The target is an XRE-family HTH domain DNA-binding transcriptional regulator from Prosthecobacter.

Target sequence: MENPSQIDPRERAIVLALKAERERQGISAAQLAREIKISRNTIPNLERNEARPTLWVLLKICDGLKINLKELM

Starting antibody Fv, with VH and VL each numbered sequentially: VH: QVQLVQSGAEVKKPGSSVKVSCKASGYSLSRAIISWVRQAPGQGLEWMGRIIPVLGEINYAQKFQGRVTITADKSTSTAYMELSSLRSEDTAVYYCARAKIAHIYNERLGYWGQGTTVTVSS VL: QSVLTQPPSASGTPGQRVTISCSGSSSNIGSNYVNWYQQLPGTAPKLLIYDNSNRPRGVPDRFSGSKSGTSASLAISGLQSEDEADYYCAAWDSSLNAGVFGGGIKLTVL

In silico complex, binder last:
Amino acid sequence: MENPSQIDPRERAIVLALKAERERQGISAAQLAREIKISRNTIPNLERNEARPTLWVLLKICDGLKINLKELM
Amino acid sequence: QVQLVQSGAEVKKPGSSVKVSCKASGYSLSRAIISWVRQAPGQGLEWMGRIIPVLGEINYAQKFQGRVTITADKSTSTAYMELSSLRSEDTAVYYCARAKIAHIYNERLGYWGQGTTVTVSS
Amino acid sequence: QSVLTQPPSASGTPGQRVTISCSGSSSNIGSNYVNWYQQLPGTAPKLLIYDNSNRPRGVPDRFSGSKSGTSASLAISGLQSEDEADYYCAAWDSSLNAGVFGGGIKLTVL
Repeated sequence: MENPSQIDPRERAIVLALKAERERQGISAAQLAREIKISRNTIPNLERNEARPTLWVLLKICDGLKINLKELM
Repeated sequence: QVQLVQSGAEVKKPGSSVKVSCKASGYSLSRAIISWVRQAPGQGLEWMGRIIPVLGEINYAQKFQGRVTITADKSTSTAYMELSSLRSEDTAVYYCARAKIAHIYNERLGYWGQGTTVTVSS
Repeated sequence: QSVLTQPPSASGTPGQRVTISCSGSSSNIGSNYVNWYQQLPGTAPKLLIYDNSNRPRGVPDRFSGSKSGTSASLAISGLQSEDEADYYCAAWDSSLNAGVFGGGIKLTVL
């Protein structure tokens, strides 16, 4: 398991910005996971900092929220 | 359209404090890094500090450490910079500016507020 | 004294090419992207060049940037009177954990 103190802050900032956007749209983590066809635990684990995101998961979340990842980058 | 609108000009006495606001519209503070930059009359740009609101993380320039406090209120989309123990050399235009959330190691300041003039005189 | 070093002024005539330098260290320009800002009199700074060499939308292609080692350059070709402004280089400094600016350079168009 990766040491949390070595995680690049950009990774965590992106996950939290996506969480804030999901909440702004009024979409639960479970609803979003169903819509983008990923495991129901994936989004909660990312948001609780219990898993690290892969690029394809970030892209799937962006697809579901109808935003482009480059808006964060 | 992204805009940063700052509070109005202030005249202050030495030893007092000033708090400048920077309201963001058209963009969520959860996706922003807000930096504060000042410019004394006839002088260059001076970086003061920044906040990454979604992380609650703040960096201050060493020169201002202990005198500057930067905060953000996501519910009103407003960032604040407070400078205490004002001196005449703190007379300057104070700007807020925005970078994207992934620009933590890159002060790519794409949007700037209009500036807030703070004059410190007795 | 600014962390990044720029000459205090430069000048050129319309149509000429002018190059503006910026010198830093391994903890800023050497490790991180350089951005350039243009400041017209009485206005807020405007992002002119980002990430060493990229132009934001609306910036003419006669503006170009480059970086070599711990130094950066801004070149303006086909100089115009409207280019008369102050120009600042900027970068993140990893040892200071802070943004840093050059002292600015006043460009005069003769």

All structures and effects on binding described here are computed by a model, not measured.

## Candidate 1: VH position 105

The substitution is Y to Q at position 105 of VH, in CDR-H3, where the tyrosine lies against the target's helical residues P9 and R10. The calculation disfavors it, and the starting design remains the incumbent. The glutamine variant has no reliable pose. A plausible reason is that a flat aromatic ring covers proline and arginine better than a flexible amide can.

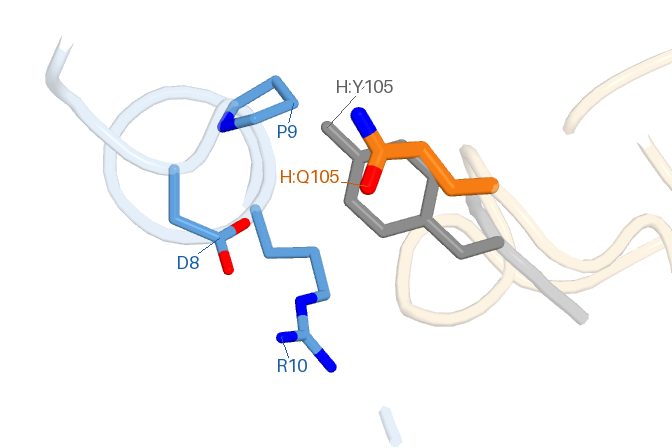
Y to Q at VH position 105, with the old side chain in gray, the new one in orange and target D8, P9 and R10 in blue. Each close-up shows one of several predicted models, with close polar atoms joined by dashes; the text follows the consensus of the predictions, so the two can differ.

## Candidate 2: VH position 104

The neighboring isoleucine also touches target P9 and R10. Changing I to L at position 104 of VH ranks worse than the incumbent. The model cannot place the variant with confidence. Since the two side chains are isomers, the likely issue is shape: isoleucine branches at the beta carbon, leucine one carbon farther out.

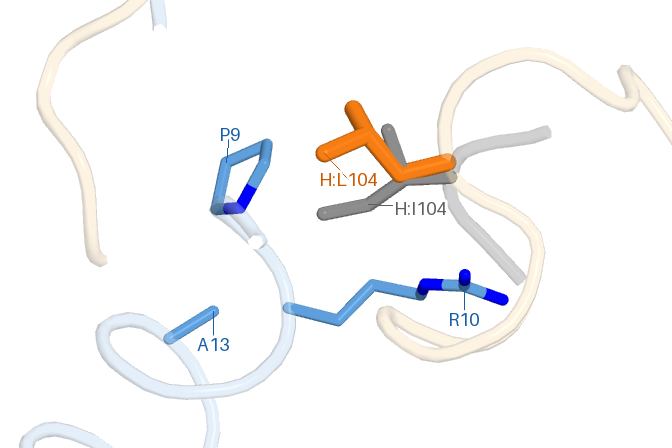
I to L at VH position 104, with target P9, R10 and A13.

## Candidate 3: VH position 104

This candidate changes I to E at position 104 of VH, putting an acid where the isoleucine meets target P9 and R10. It is predicted to weaken binding and is set aside. No dependable pose emerges, so nothing supports a salt bridge to R10. The site probably needs a fitted nonpolar surface, and partly burying a carboxylate is costly.

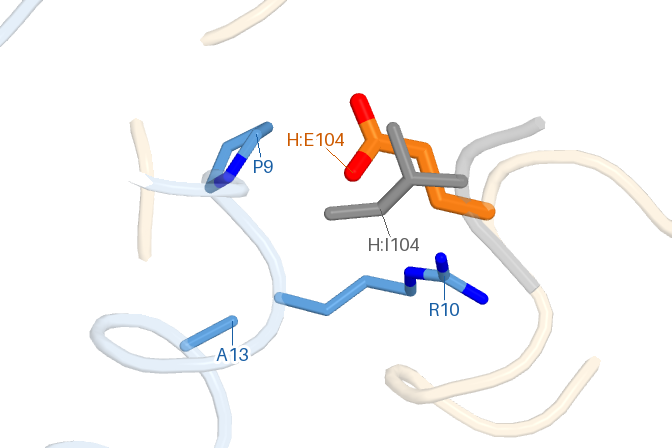
I to E at VH position 104, beside target P9, R10 and A13.

## Candidate 4: VH position 100

In CDR-H3, VH K100 rests against L72 in a target loop. The change from K to P at position 100 is predicted to be neutral, and the incumbent stays. Proline contacts target M73 instead, while VH R108 gains a hydrogen bond to the M73 backbone. These contacts may offset the one lost, and the lysine's charge appears dispensable in this background.

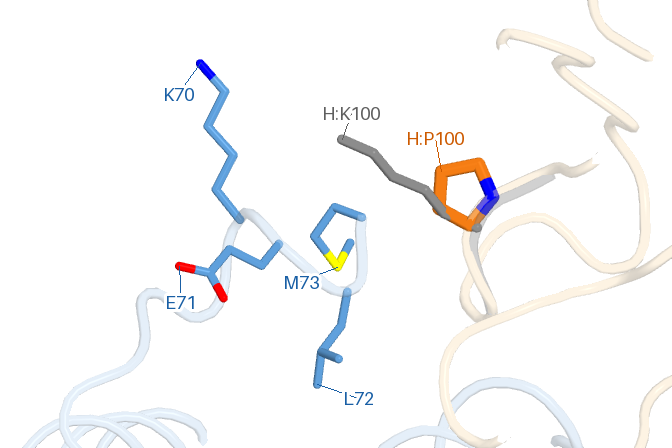
K to P at VH position 100, with target K70, E71, L72 and M73.

## Candidate 5: VH position 100

The substitution K to H at position 100 of VH again replaces the lysine that touches target L72. The modelled interface deteriorates, so lysine is retained. There is no trustworthy pose to inspect, but a flat, polar imidazole may fit this loop less well than the aliphatic carbons of lysine or proline.

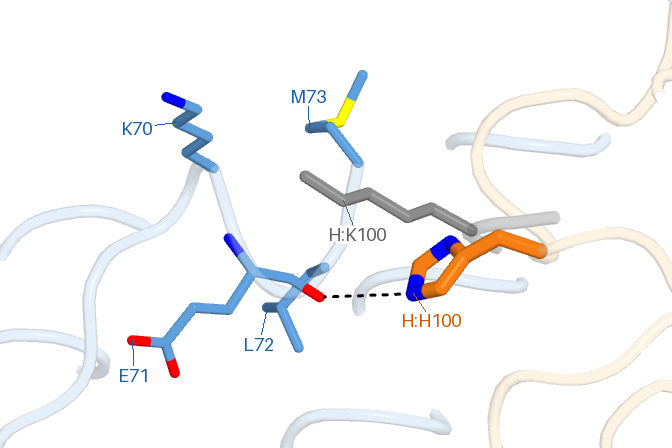
K to H at VH position 100, near target K70 through M73.

## Candidate 6: VH position 105

Here Y to N at position 105 of VH exchanges the ring over target P9 and R10 for a short amide. The candidate ranks below the incumbent, and its placement is uncertain. Both amides are now disfavored here, which suggests that tyrosine's broad surface matters more than an ability to form hydrogen bonds.

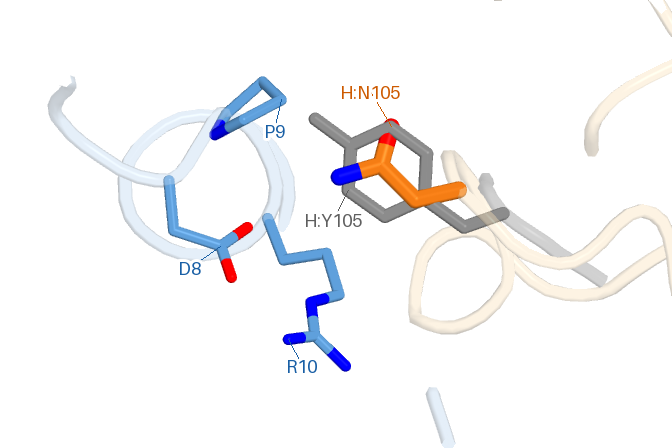
Y to N at VH position 105, with target D8, P9 and R10.

## Candidate 7: VH position 100

With K to M at position 100 of VH, the side chain against target L72 stays long but becomes uncharged. The ranking is about the same, and the incumbent is kept. Methionine touches both L72 and M73 of the target, consistent with aliphatic packing being sufficient here.

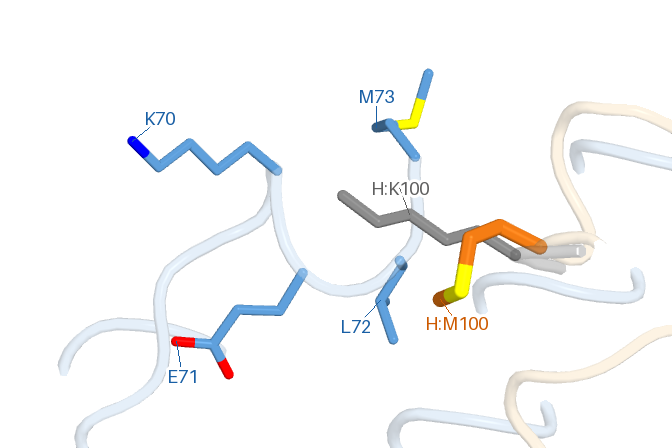
K to M at VH position 100, alongside target K70 through M73.

## Candidate 8: VH position 101

VH I101, in CDR-H3, contacts both helical A13 and loop residue L72 of the target. The substitution I to V at position 101 shortens it by one carbon. It is strongly favored by the calculation and becomes the incumbent.

Valine keeps both contacts, and the differences appear around it. VH K100 gains a hydrogen bond to the backbone of target K70, and VH A102 now meets target I14, although VH H103 loses its hydrogen bond to the backbone of target M73. The smaller side chain may let CDR-H3 settle more closely against the target.

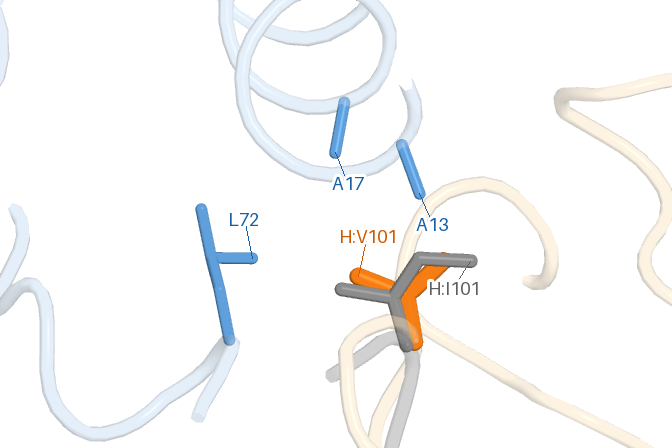
I to V at VH position 101, with target A13, A17 and L72.

## Candidate 9: VH position 31

In CDR-H1, VH R31 forms salt bridges with target E21 and E71 and leans on L72. Changing R to N at position 31 is predicted to be deleterious relative to the new incumbent and is not kept. Asparagine retains only the L72 contact, and VH Y27 loses a hydrogen bond to the backbone of target E71. The short, neutral side chain probably cannot reach either glutamate.

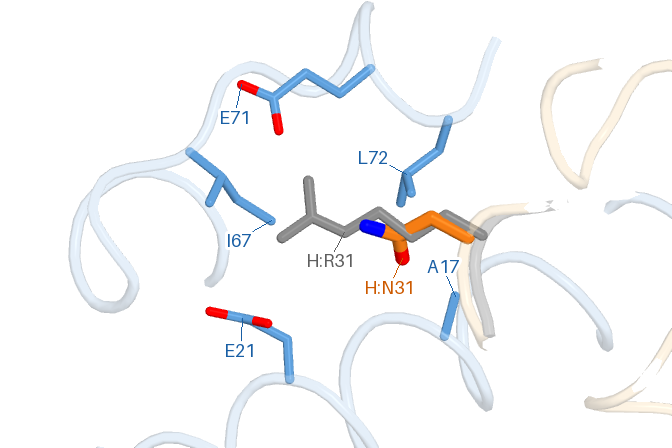
R to N at VH position 31, with target A17, E21, I67, E71 and L72.

## Candidate 10: VH position 107

The substitution is E to I at position 107 of VH, a CDR-H3 site with no persistent contact with the target. It is predicted to strengthen binding and joins V101 in the incumbent. Isoleucine makes no lasting contact either, so the contacts do not explain the gain. An indirect effect on loop shape or charge is possible.

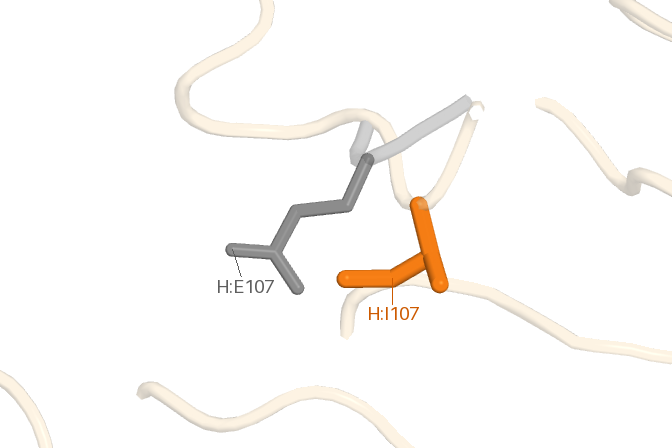
E to I at VH position 107, with no target residue near enough to be drawn.

## Candidate 11: VH position 55

VH L55, in CDR-H2, sits against R12 and A13 on the target helix. The change from L to S at position 55 ranks worse and is dropped. Serine only grazes target L16. VH V54 also loses its contact with target A13, and VH K100 its contact with target E71. Removing this nonpolar bulk seems to loosen the fit beyond the substituted site.

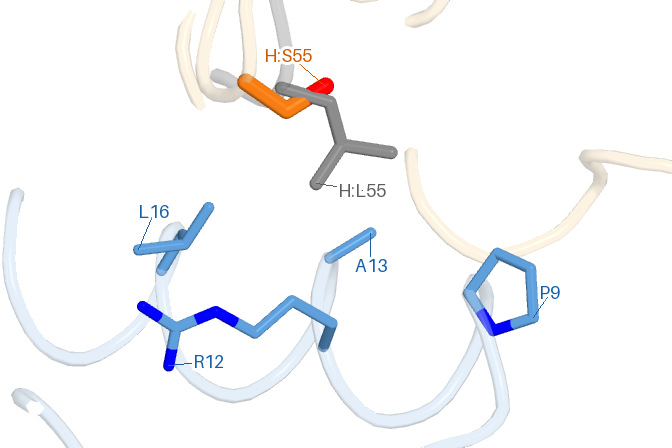
L to S at VH position 55, with target P9, R12, A13 and L16.

## Candidate 12: VH position 54

The adjacent valine contacts target A13 and L16, and V to I at position 54 of VH adds one carbon to it. This candidate ranks far worse than the incumbent. The model finds no convincing pose, so a clash can only be inferred: valine may already fill the space available against the helix.

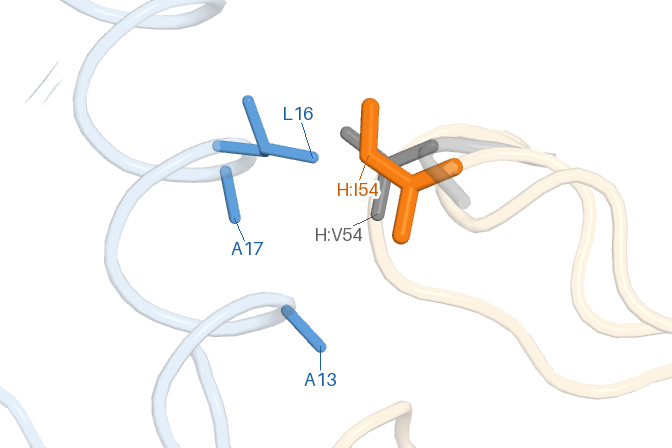
V to I at VH position 54, with target A13, L16 and A17.

## Candidate 13: VH position 54

The substitution V to T at position 54 of VH roughly preserves the shape that meets target A13 and L16, swapping a methyl for a hydroxyl. The calculation disfavors it, and valine stays. Threonine holds on to L16 but loses A13. Together with the isoleucine result, this suggests a site sensitive to both size and polarity.

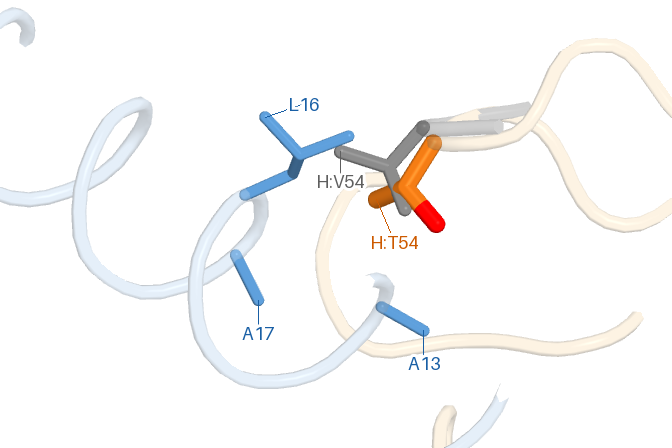
V to T at VH position 54, beside target A13, L16 and A17.

## Candidate 14: VH position 31

Changing R to Y at position 31 of VH replaces the arginine that pairs with target E21 and E71 and touches L72. Predicted binding is essentially unchanged, and arginine remains in the incumbent. Tyrosine lies against target A17, E21 and L72 and forms a hydrogen bond with E21, while VH H103 loses contact with target M73. Unlike asparagine, tyrosine reaches E21, and its contacts apparently compensate for the salt bridges.

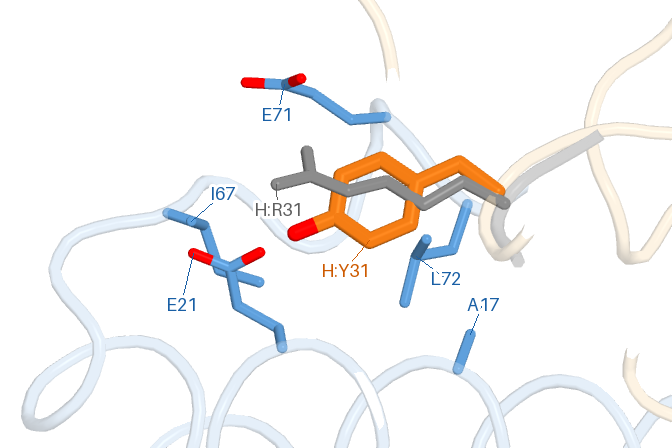
R to Y at VH position 31, among target A17, E21, I67, E71 and L72.

## Candidate 15: VH position 103

In the incumbent's CDR-H3, VH H103 rests on target M73. With H to Q at position 103, the modelled interface improves, and the substitution is carried forward. Glutamine only brushes M73, while VH R31 gains a contact with target I67. The benefit may come from a small adjustment of the whole interface, since the local contact does not account for it.

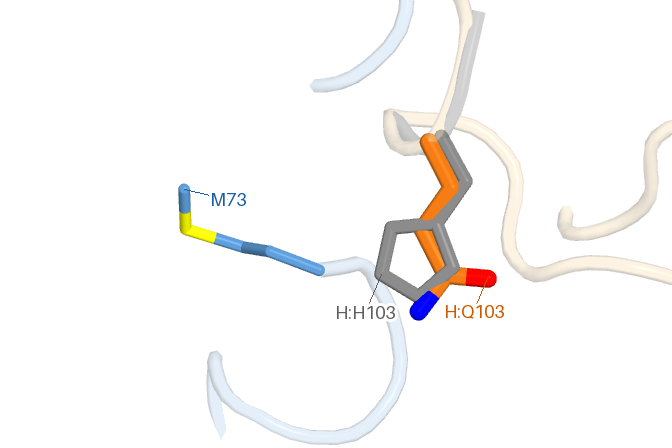
H to Q at VH position 103, with target M73.

## Candidate 16: VH position 55

The substitution L to F at position 55 of VH places an aromatic ring where leucine meets target R12 and A13. It is predicted to weaken binding, so leucine is retained. Phenylalanine keeps both contacts and adds target P9 and L16, showing that wider contact need not mean a better rank. With serine also disfavored, leucine's intermediate size and nonpolar shape probably suit this site.

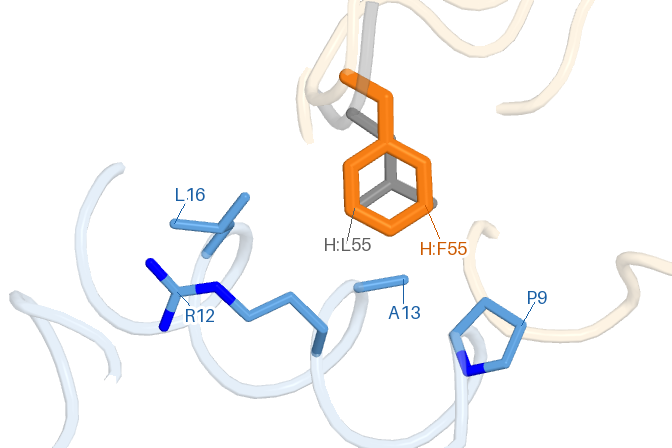
L to F at VH position 55, with target P9, R12, A13 and L16.

## The final design and what the predictions favor

The best design is candidate 15, which ranks far better than the start. It carries I to V at position 101, H to Q at position 103 and E to I at position 107, all in VH.

Final sequence: VH: QVQLVQSGAEVKKPGSSVKVSCKASGYSLSRAIISWVRQAPGQGLEWMGRIIPVLGEINYAQKFQGRVTITADKSTSTAYMELSSLRSEDTAVYYCARAKVAQIYNIRLGYWGQGTTVTVSS VL: QSVLTQPPSASGTPGQRVTISCSGSSSNIGSNYVNWYQQLPGTAPKLLIYDNSNRPRGVPDRFSGSKSGTSASLAISGLQSEDEADYYCAAWDSSLNAGVFGGGIKLTVL

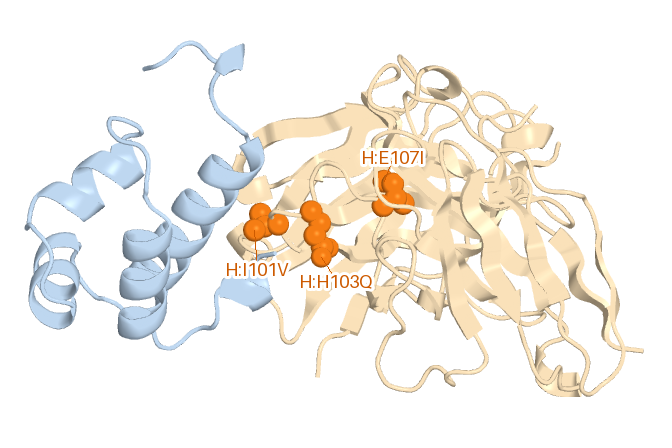
The whole final complex, with the target in pale blue, the binder in pale orange and the side chains that differ from the start as orange spheres.

The final interface is confidently predicted and is carried by VH, which spans the target's helical face from P9 to E21 and its segment from I67 to M73. Along the helix, the predictions favor closely fitted, largely nonpolar VH side chains: tyrosine at 105 against target R10, isoleucine at 104 against P9 and R10, leucine at 55 against R12 and A13, and valine at 54 against A13 and L16. A compact valine at VH 101 links target A13 to L72 and gives the largest predicted gain.

The second segment offers backbone hydrogen bonds, with VH K100, Y27 and A102 engaging target K70, E71 and L72, respectively. VH 31 appears to need a side chain that reaches target E21, either arginine or tyrosine. In the starting background, VH 100 accepts lysine, methionine or proline. Glutamine at VH 103 and isoleucine at VH 107 are favored despite little or no direct contact.

Within VH, the predictions argue against amides at 105, leucine or glutamate at 104, histidine at 100 and asparagine at 31. They also disfavor added polarity or bulk at 54 and 55, most sharply the extra carbon at 54.